# Mutations in a nanobody designed against a translation initiation inhibitor

The target was a translation initiation inhibitor.

Target sequence: MQRFKFLRTAISVSVLGAAAVVANAAGAQSPNGVKAVNPPGAIKTTGTWGVASRGGDFVFVAGMRGIDPKTNTLVGGDEARIRQAFLNMKLIAESEGAGLQDCTRIVVYVTDMFRFRPLVNKVQEELWGKEPYPPRTIVEVHRLNQDDIMEVEGTFYAPVRK

Starting nanobody, numbered sequentially along the chain: EVQLVESGGGLVQPGGSLTLSCAASGFTIKDFIAAWYRQAPGKKRELVAGITIFGVIKYMDSVKGRFTISRDNAKNSVYLQMNSLRAEDTAVYYCATFLDSPPKRSPIPYELWGQGTLVTVSS

Here is the predicted structure of the unmutated complex.
């Protein structure tokens, strides 16, 4: 509701603090209440995308690959990399109060369905433990960024507390 | 004790044929995805052909119509019939199996690879 105004001219110095360039950030705020989600410990984006957003009671996590969030580099080993992709998604969901059991949908992209779907299944059994598993779409794609093997996106029910 | 053993590689002239065999021991191959991959020197390993537990078959484009994958459950084996061989088919060929829906703490590896068998297509 309240708009941030900042006086122009000589002030734009360090006074702004990140929140105050709110004119820029306030200009970016969704009119219908979509909110960016970027918790500490999430992977660092380097392009024109965010790691997650909230629309009402739902959190939408971007496609996660097996990037080590401390180094921002790909984890070695296929199974370990796939596990890290899911853990990157899990961290973001937890930052908004959701657990893996609150996942309403995932989409998984793999570059070799024969090799990587079984590893995705293994990791999902490991992380969810038992039924019910989230609804899943899994597809084979020709190429992922950095010639990666797998990517997962997910949606979580994370109701806003009153 | 759980292993895959390839055989049938060798030297063959262009236009020739070879049959690769992959025998599984220590597990029942019909319960796994089975596939042939190949790796030429300096190149990445690539899928050649695969067969799912439900019998759905996939081939890479360059071998479609020339290669045939089959599975013989009685012999616990998978085969790759290679016809009309070309120089670019020269590679080490690997049999692999993948466990699509493993139970927790399965003693059987989620992926298993054979040692490879060399196919050389040369005049």

Every structure and binding outcome described here was computed rather than measured.

## G50K

The G50K design was predicted to bind far less readily than the starting nanobody, the initial running best. Binder Gly50, in CDR2, had only grazed target Phe114, and with lysine there the nanobody could not be placed reliably on the target. A long, charged side chain probably did not fit beside the aromatic ring.

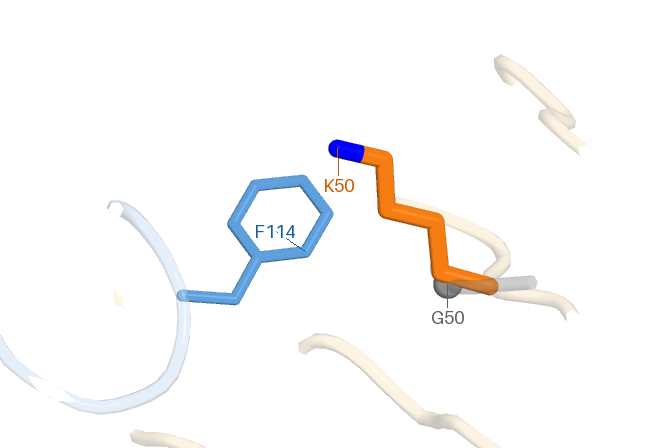
G50K near target Phe114, with the old residue in gray, the new one in orange and the target in blue. Each close-up shows one of several predicted models, with close polar atoms joined by dashes; the text counts only contacts that most of the models share.

## F98M and Y110K

Placed in the running best, F98M and Y110K were predicted to be highly unfavorable to binding. In the binder's CDR3, Phe98 had rested against target Phe114, Arg115 and Pro118, and Tyr110 against target Lys122. Replacing both aromatic residues left no dependable model of the complex, and the two effects could not be separated.

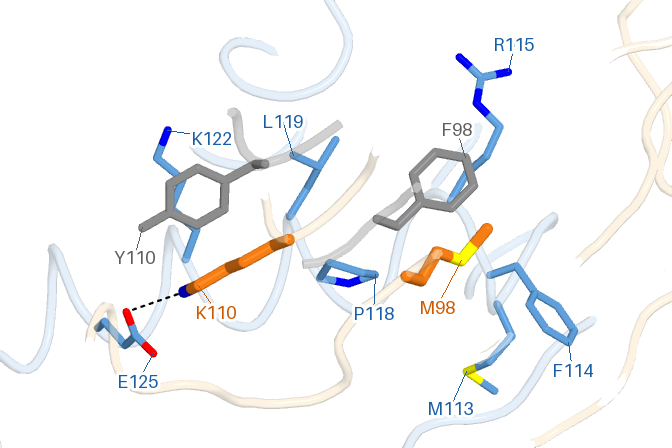
F98M and Y110K among target residues including Phe114, Arg115, Pro118 and Lys122.

## G50P

G50P seemed to hurt predicted binding severely. As with lysine, the light contact of binder Gly50 with target Phe114 gave way to an uncertain binding mode. The failure of two such different residues suggested a need for glycine's small size or backbone freedom.

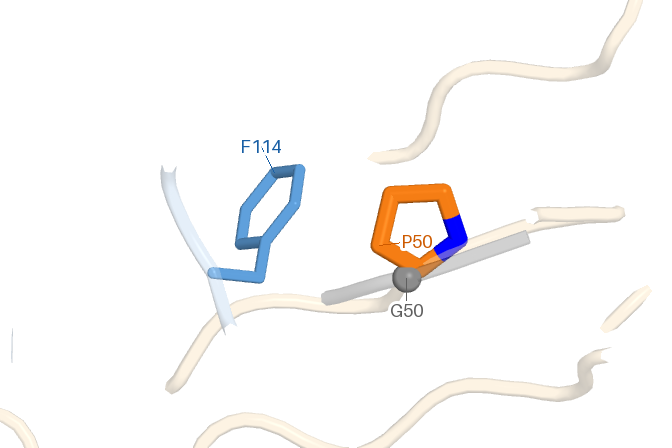
G50P beside target Phe114.

## F98Y

F98Y gave a looser predicted binder than the running best. It added only a hydroxyl to the ring that had met target Phe114, Arg115 and Pro118, yet no reliable complex emerged. The site may have lacked room or a hydrogen-bond partner for that group.

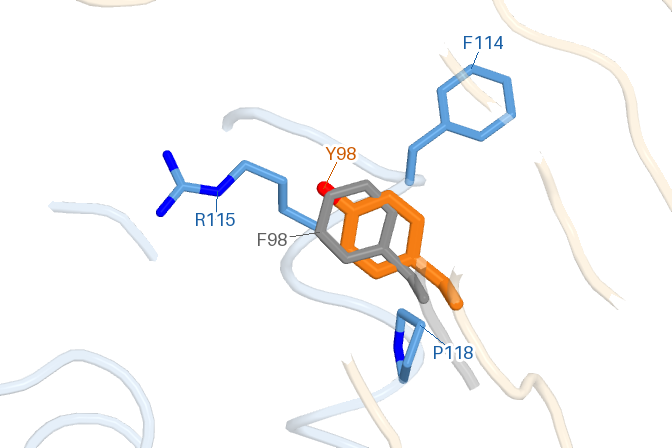
F98Y with target Phe114, Arg115 and Pro118.

## E111S

In modelled binding, E111S made the design superior to the running best. Binder Glu111, in CDR3, had sat close to target Asp78, whereas serine made no persistent contact. Removing repulsion between the two negative charges was the likely benefit, and binder Tyr110 also gained packing against target Pro118. E111S was carried forward.

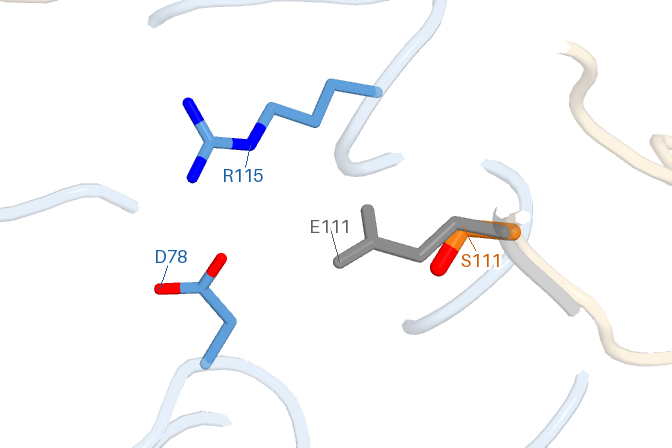
E111S with target Asp78 and Arg115.

## A35K

The A35K design was computed to bind far more loosely than the running best. Binder Ala35, in CDR1, had lain just within reach of target Phe114, and the lysine design had no well-defined bound position. Added bulk beside the ring, here with a charge, was a plausible cause.

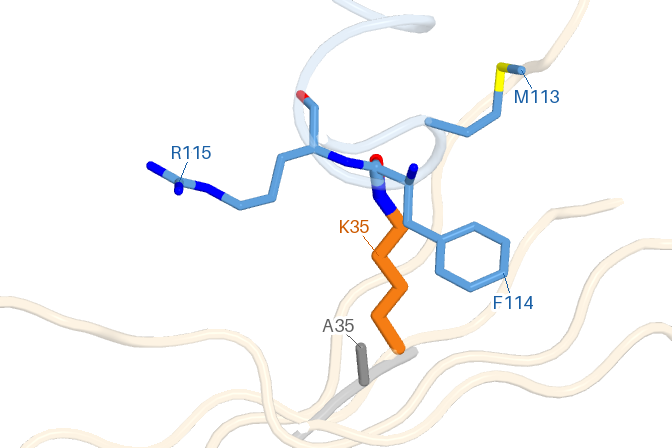
A35K with target Met113, Phe114 and Arg115.

## A35M and T52I

With A35M and T52I, the nanobody was expected to associate far less readily than the running best. Binder Met35 packed against target Phe114, which alanine had only brushed, and Ile52 in CDR2 kept threonine's contact with that ring. Binder Arg45 also came against target Arg115, bringing two positive charges together. That repulsion or crowding around the ring may have outweighed the extra packing, though neither mutation was tested alone.

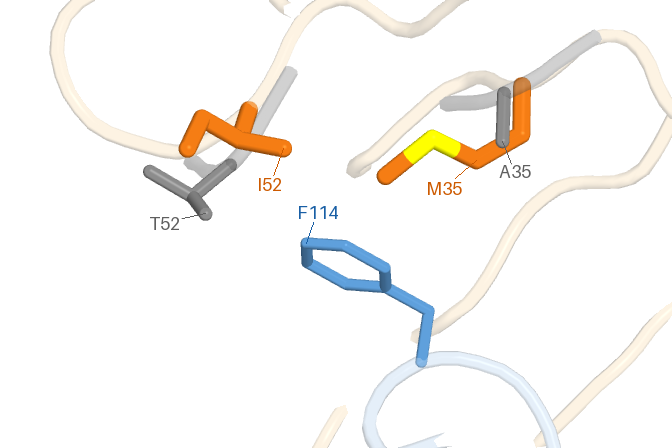
A35M and T52I around target Phe114.

## K58W and Y110D

Together, K58W and Y110D appeared strongly unfavorable in the predictions. In CDR2, binder Trp58 still lay against target Phe114 but lost lysine's salt bridge to target Glu140. Binder Asp110 formed a salt bridge with target Lys122, but gave up tyrosine's packing with target Pro118 and hydrogen bond to Glu125, and approached the target's negatively charged Glu79. The new ion pair apparently could not offset these combined costs.

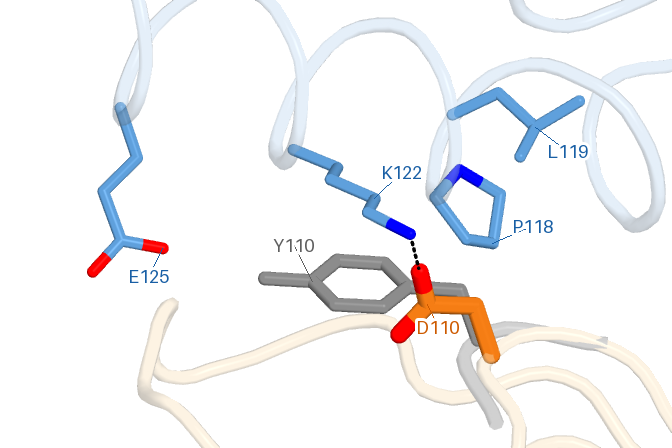
Y110D with target Pro118, Leu119, Lys122 and Glu125.

## P102Y

P102Y seemed to matter little for predicted binding. Binder Pro102, in CDR3, had scarcely reached target Asn121, while tyrosine packed against target Glu125 and Tyr133 and hydrogen-bonded to the latter. The contacts did not explain why these additions brought no gain, and the mutation was not kept.

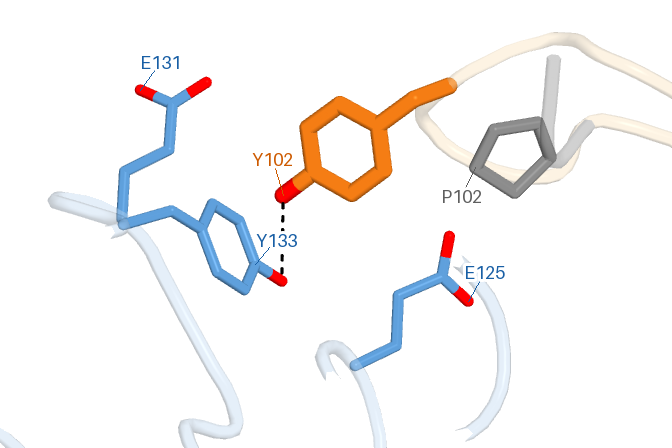
P102Y with target Glu125, Glu131 and Tyr133, with the earlier binder superimposed on the new pose.

## A35W and F98E

Combining A35W with F98E produced a much looser predicted binder than the running best. Binder Ala35 had bordered target Phe114, and Phe98 had packed against that ring and target Arg115; the new design had no trustworthy bound arrangement. Tryptophan's bulk, the exchange of a ring for a carboxylate, or both could have been responsible.

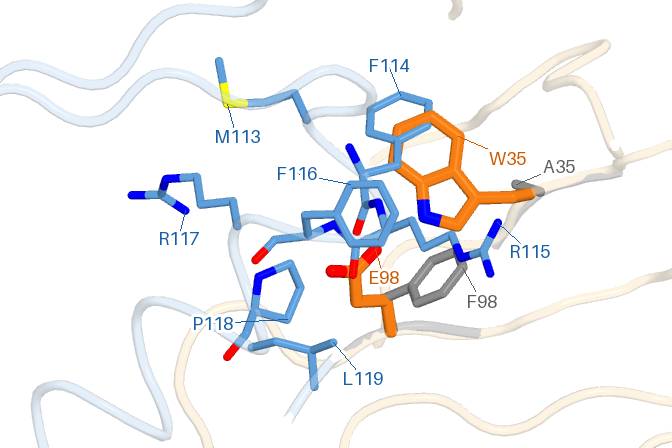
A35W and F98E superimposed on the earlier design's pose, with target residues Met113 through Leu119.

## I33Y and G50W

I33Y and G50W left the design far inferior to the running best in computed binding. Binder Ile33, in CDR1, had packed against target Phe114 with Gly50 close by, and enlarging both left the nanobody's placement uncertain. This fitted the earlier losses at position 50, although the contribution of I33Y remained unknown.

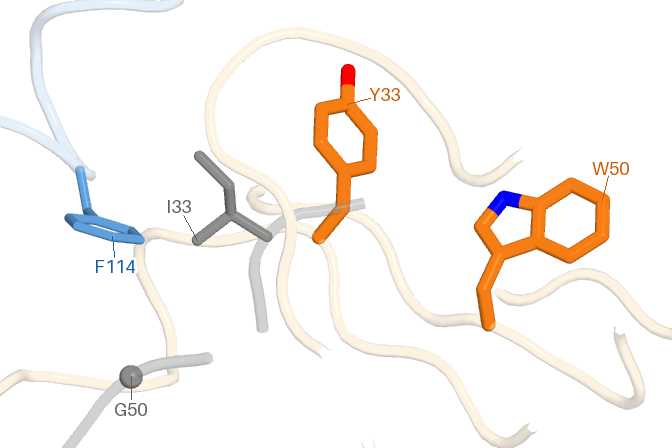
I33Y and G50W around target Phe114.

## I51L

The I51L design was predicted to be roughly on par with the running best. Either residue at this CDR2 position made only marginal contact with target Phe114, so the conservative exchange probably changed little at the interface. Binder Ile51 was retained.

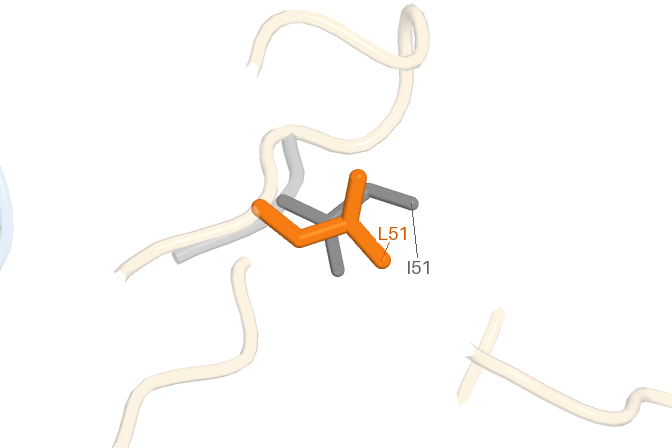
I51L, with no target residue near enough to be drawn.

## L99Q and Y110T

The design carrying L99Q and Y110T was predicted to associate more readily than the running best. In CDR3, binder Gln99 only skimmed target Pro118, as leucine had. Binder Thr110 kept tyrosine's contact with Pro118 and added target Leu119, while losing the contacts with target Lys122 and Glu125. A short, branched side chain may have suited this nonpolar part of the helix, but neither mutation was isolated. Both were carried forward with E111S.

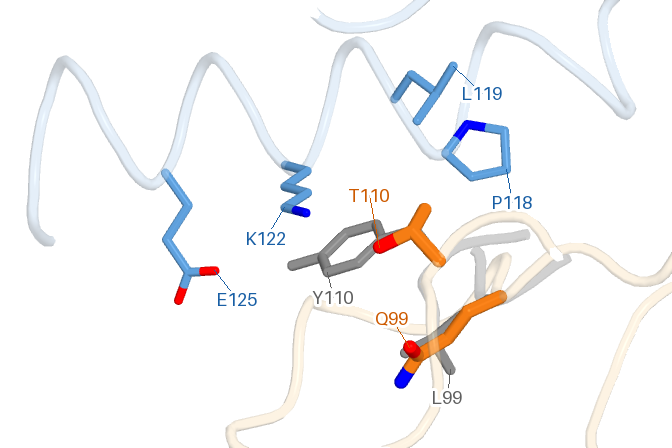
L99Q and Y110T with target Pro118, Leu119, Lys122 and Glu125.

## F54A

In the running best, F54A appeared inconsequential for modelled binding. Neither phenylalanine nor alanine at this CDR2 position held a lasting contact with the target, which probably made the ring dispensable. The mutation was not adopted.

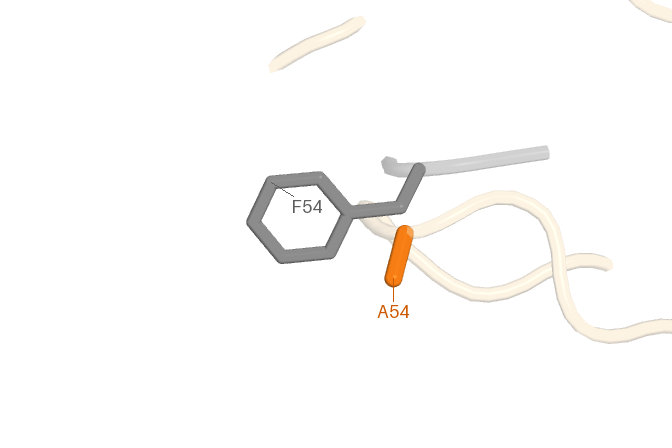
F54A, with no target residue close enough to show.

## F98Y alongside L99Q, Y110T and E111S

In this background, F98Y seemed to hurt predicted binding greatly. Binder Tyr98 kept phenylalanine's packing with target Phe114 and Arg115 and added Pro118. Elsewhere, binder Lys44 gained a salt bridge to target Asp147, while binder Pro103 lost contact with target Glu125. These changes did not explain the size of the loss, but phenylalanine was preferred in both backgrounds.

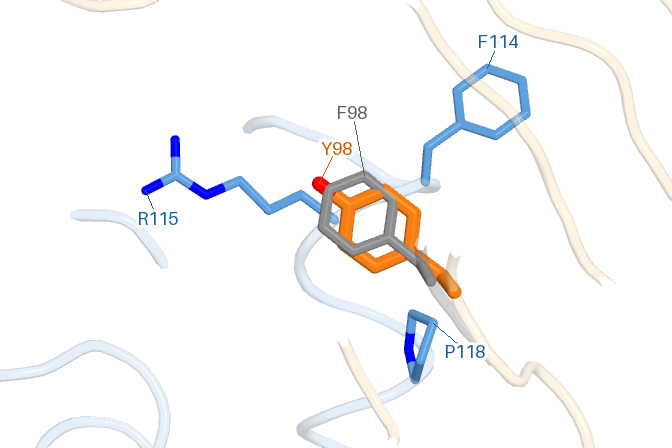
F98Y in the updated background, with target Phe114, Arg115 and Pro118.

## S111E

The reversion S111E yielded a looser predicted binder than the running best. Binder Ser111 had lightly touched target Leu119, whereas glutamate again put a negative charge near target Asp78. Binder Pro103 also lost its packing with target Glu125. The result supported the inference of charge repulsion, and serine stayed.

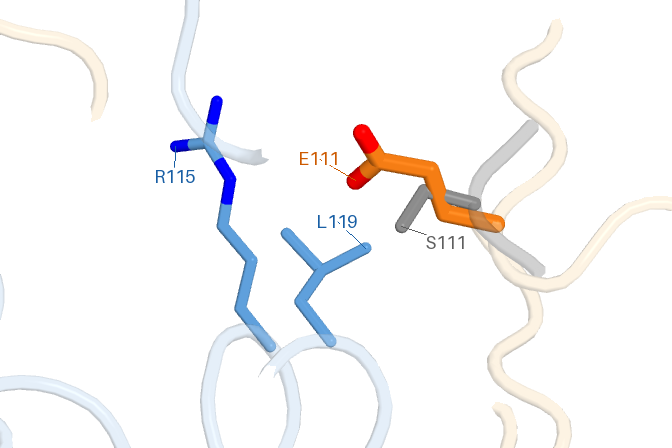
S111E with target Arg115 and Leu119.

## T52H and F98W

For predicted binding, T52H and F98W made the design markedly inferior to the running best. Binder His52 lost most of threonine's contact with target Phe114, while Trp98 reached target Pro118 as well as Phe114 and Arg115. Binder Thr110 gained target Lys122, and binder Pro103 lost target Glu125. The larger ring may have shifted CDR3, though histidine could also have contributed.

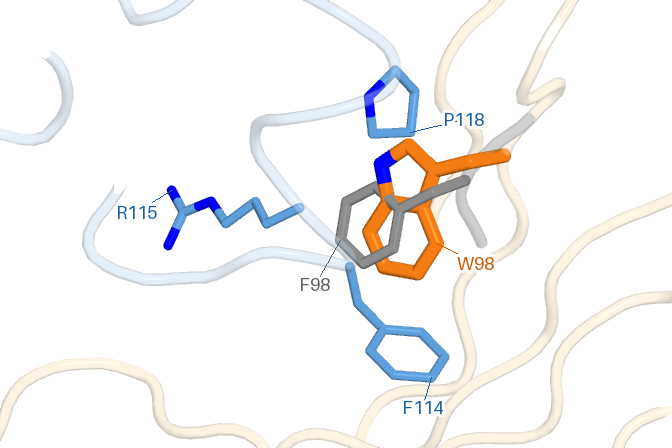
F98W with target Phe114, Arg115 and Pro118.

## T52D

The T52D design was computed to bind more tightly than the running best. Binder Asp52 only grazed target Phe114, where threonine had packed, and the binder's framework Lys44 gained a salt bridge to target Asp147. A small repositioning may have helped, but both changes had also appeared separately in much poorer designs, so the contacts did not settle the cause. T52D was kept.

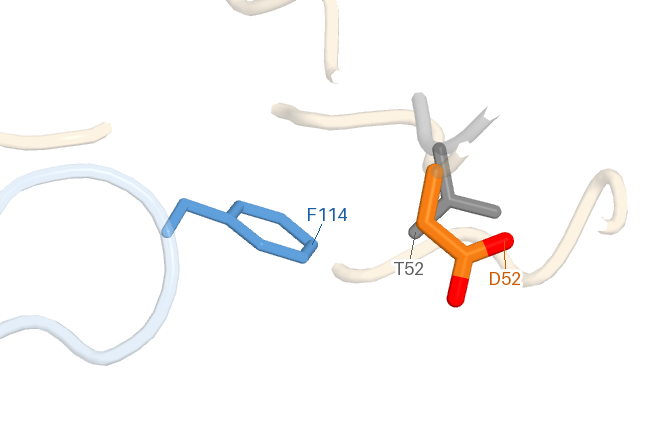
T52D beside target Phe114.

## T52D, L99Q, Y110T and E111S together

The best design overall carried these four mutations and was predicted to bind far better than the starting nanobody, with a confidently modelled interface.

Final sequence: EVQLVESGGGLVQPGGSLTLSCAASGFTIKDFIAAWYRQAPGKKRELVAGIDIFGVIKYMDSVKGRFTISRDNAKNSVYLQMNSLRAEDTAVYYCATFQDSPPKRSPIPTSLWGQGTLVTVSS

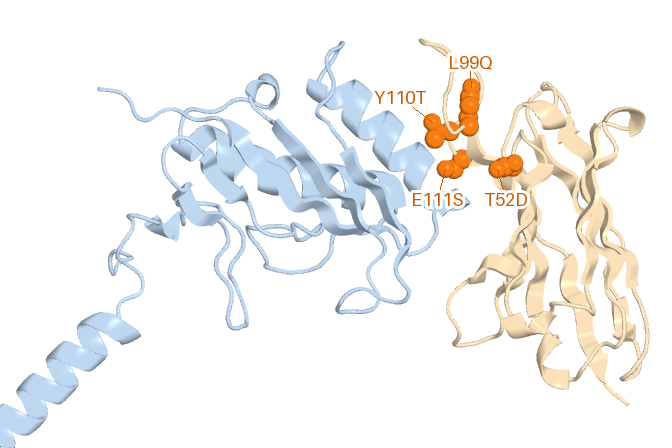
The whole final complex, with the target in pale blue, the binder in pale orange and the mutated side chains as orange spheres.

The predictions favored a binder that surrounded target Phe114 with Ile33, Leu47, Lys58 and Phe98, the last also covering target Arg115 and Pro118. Binder Tyr37 and Trp113 packed against Arg115 too. Polar contacts completed the interface: binder Tyr37 with target Asp112, Lys44 with Asp147, Lys58 with Glu140, and Asp100 with Arg117 and Asn121. Of these binder residues, only Phe98 was tested on its own.

The preferred binder had phenylalanine at 98, small residues at 35 and 50, aspartate at 52, neutral serine at 111, and Thr110 against target Pro118 and Leu119, accompanied by Gln99. The predictions disfavored extra bulk around target Phe114, replacement of binder Phe98 and negative charge near target Asp78. Additional contacts alone were no reliable sign of better predicted binding.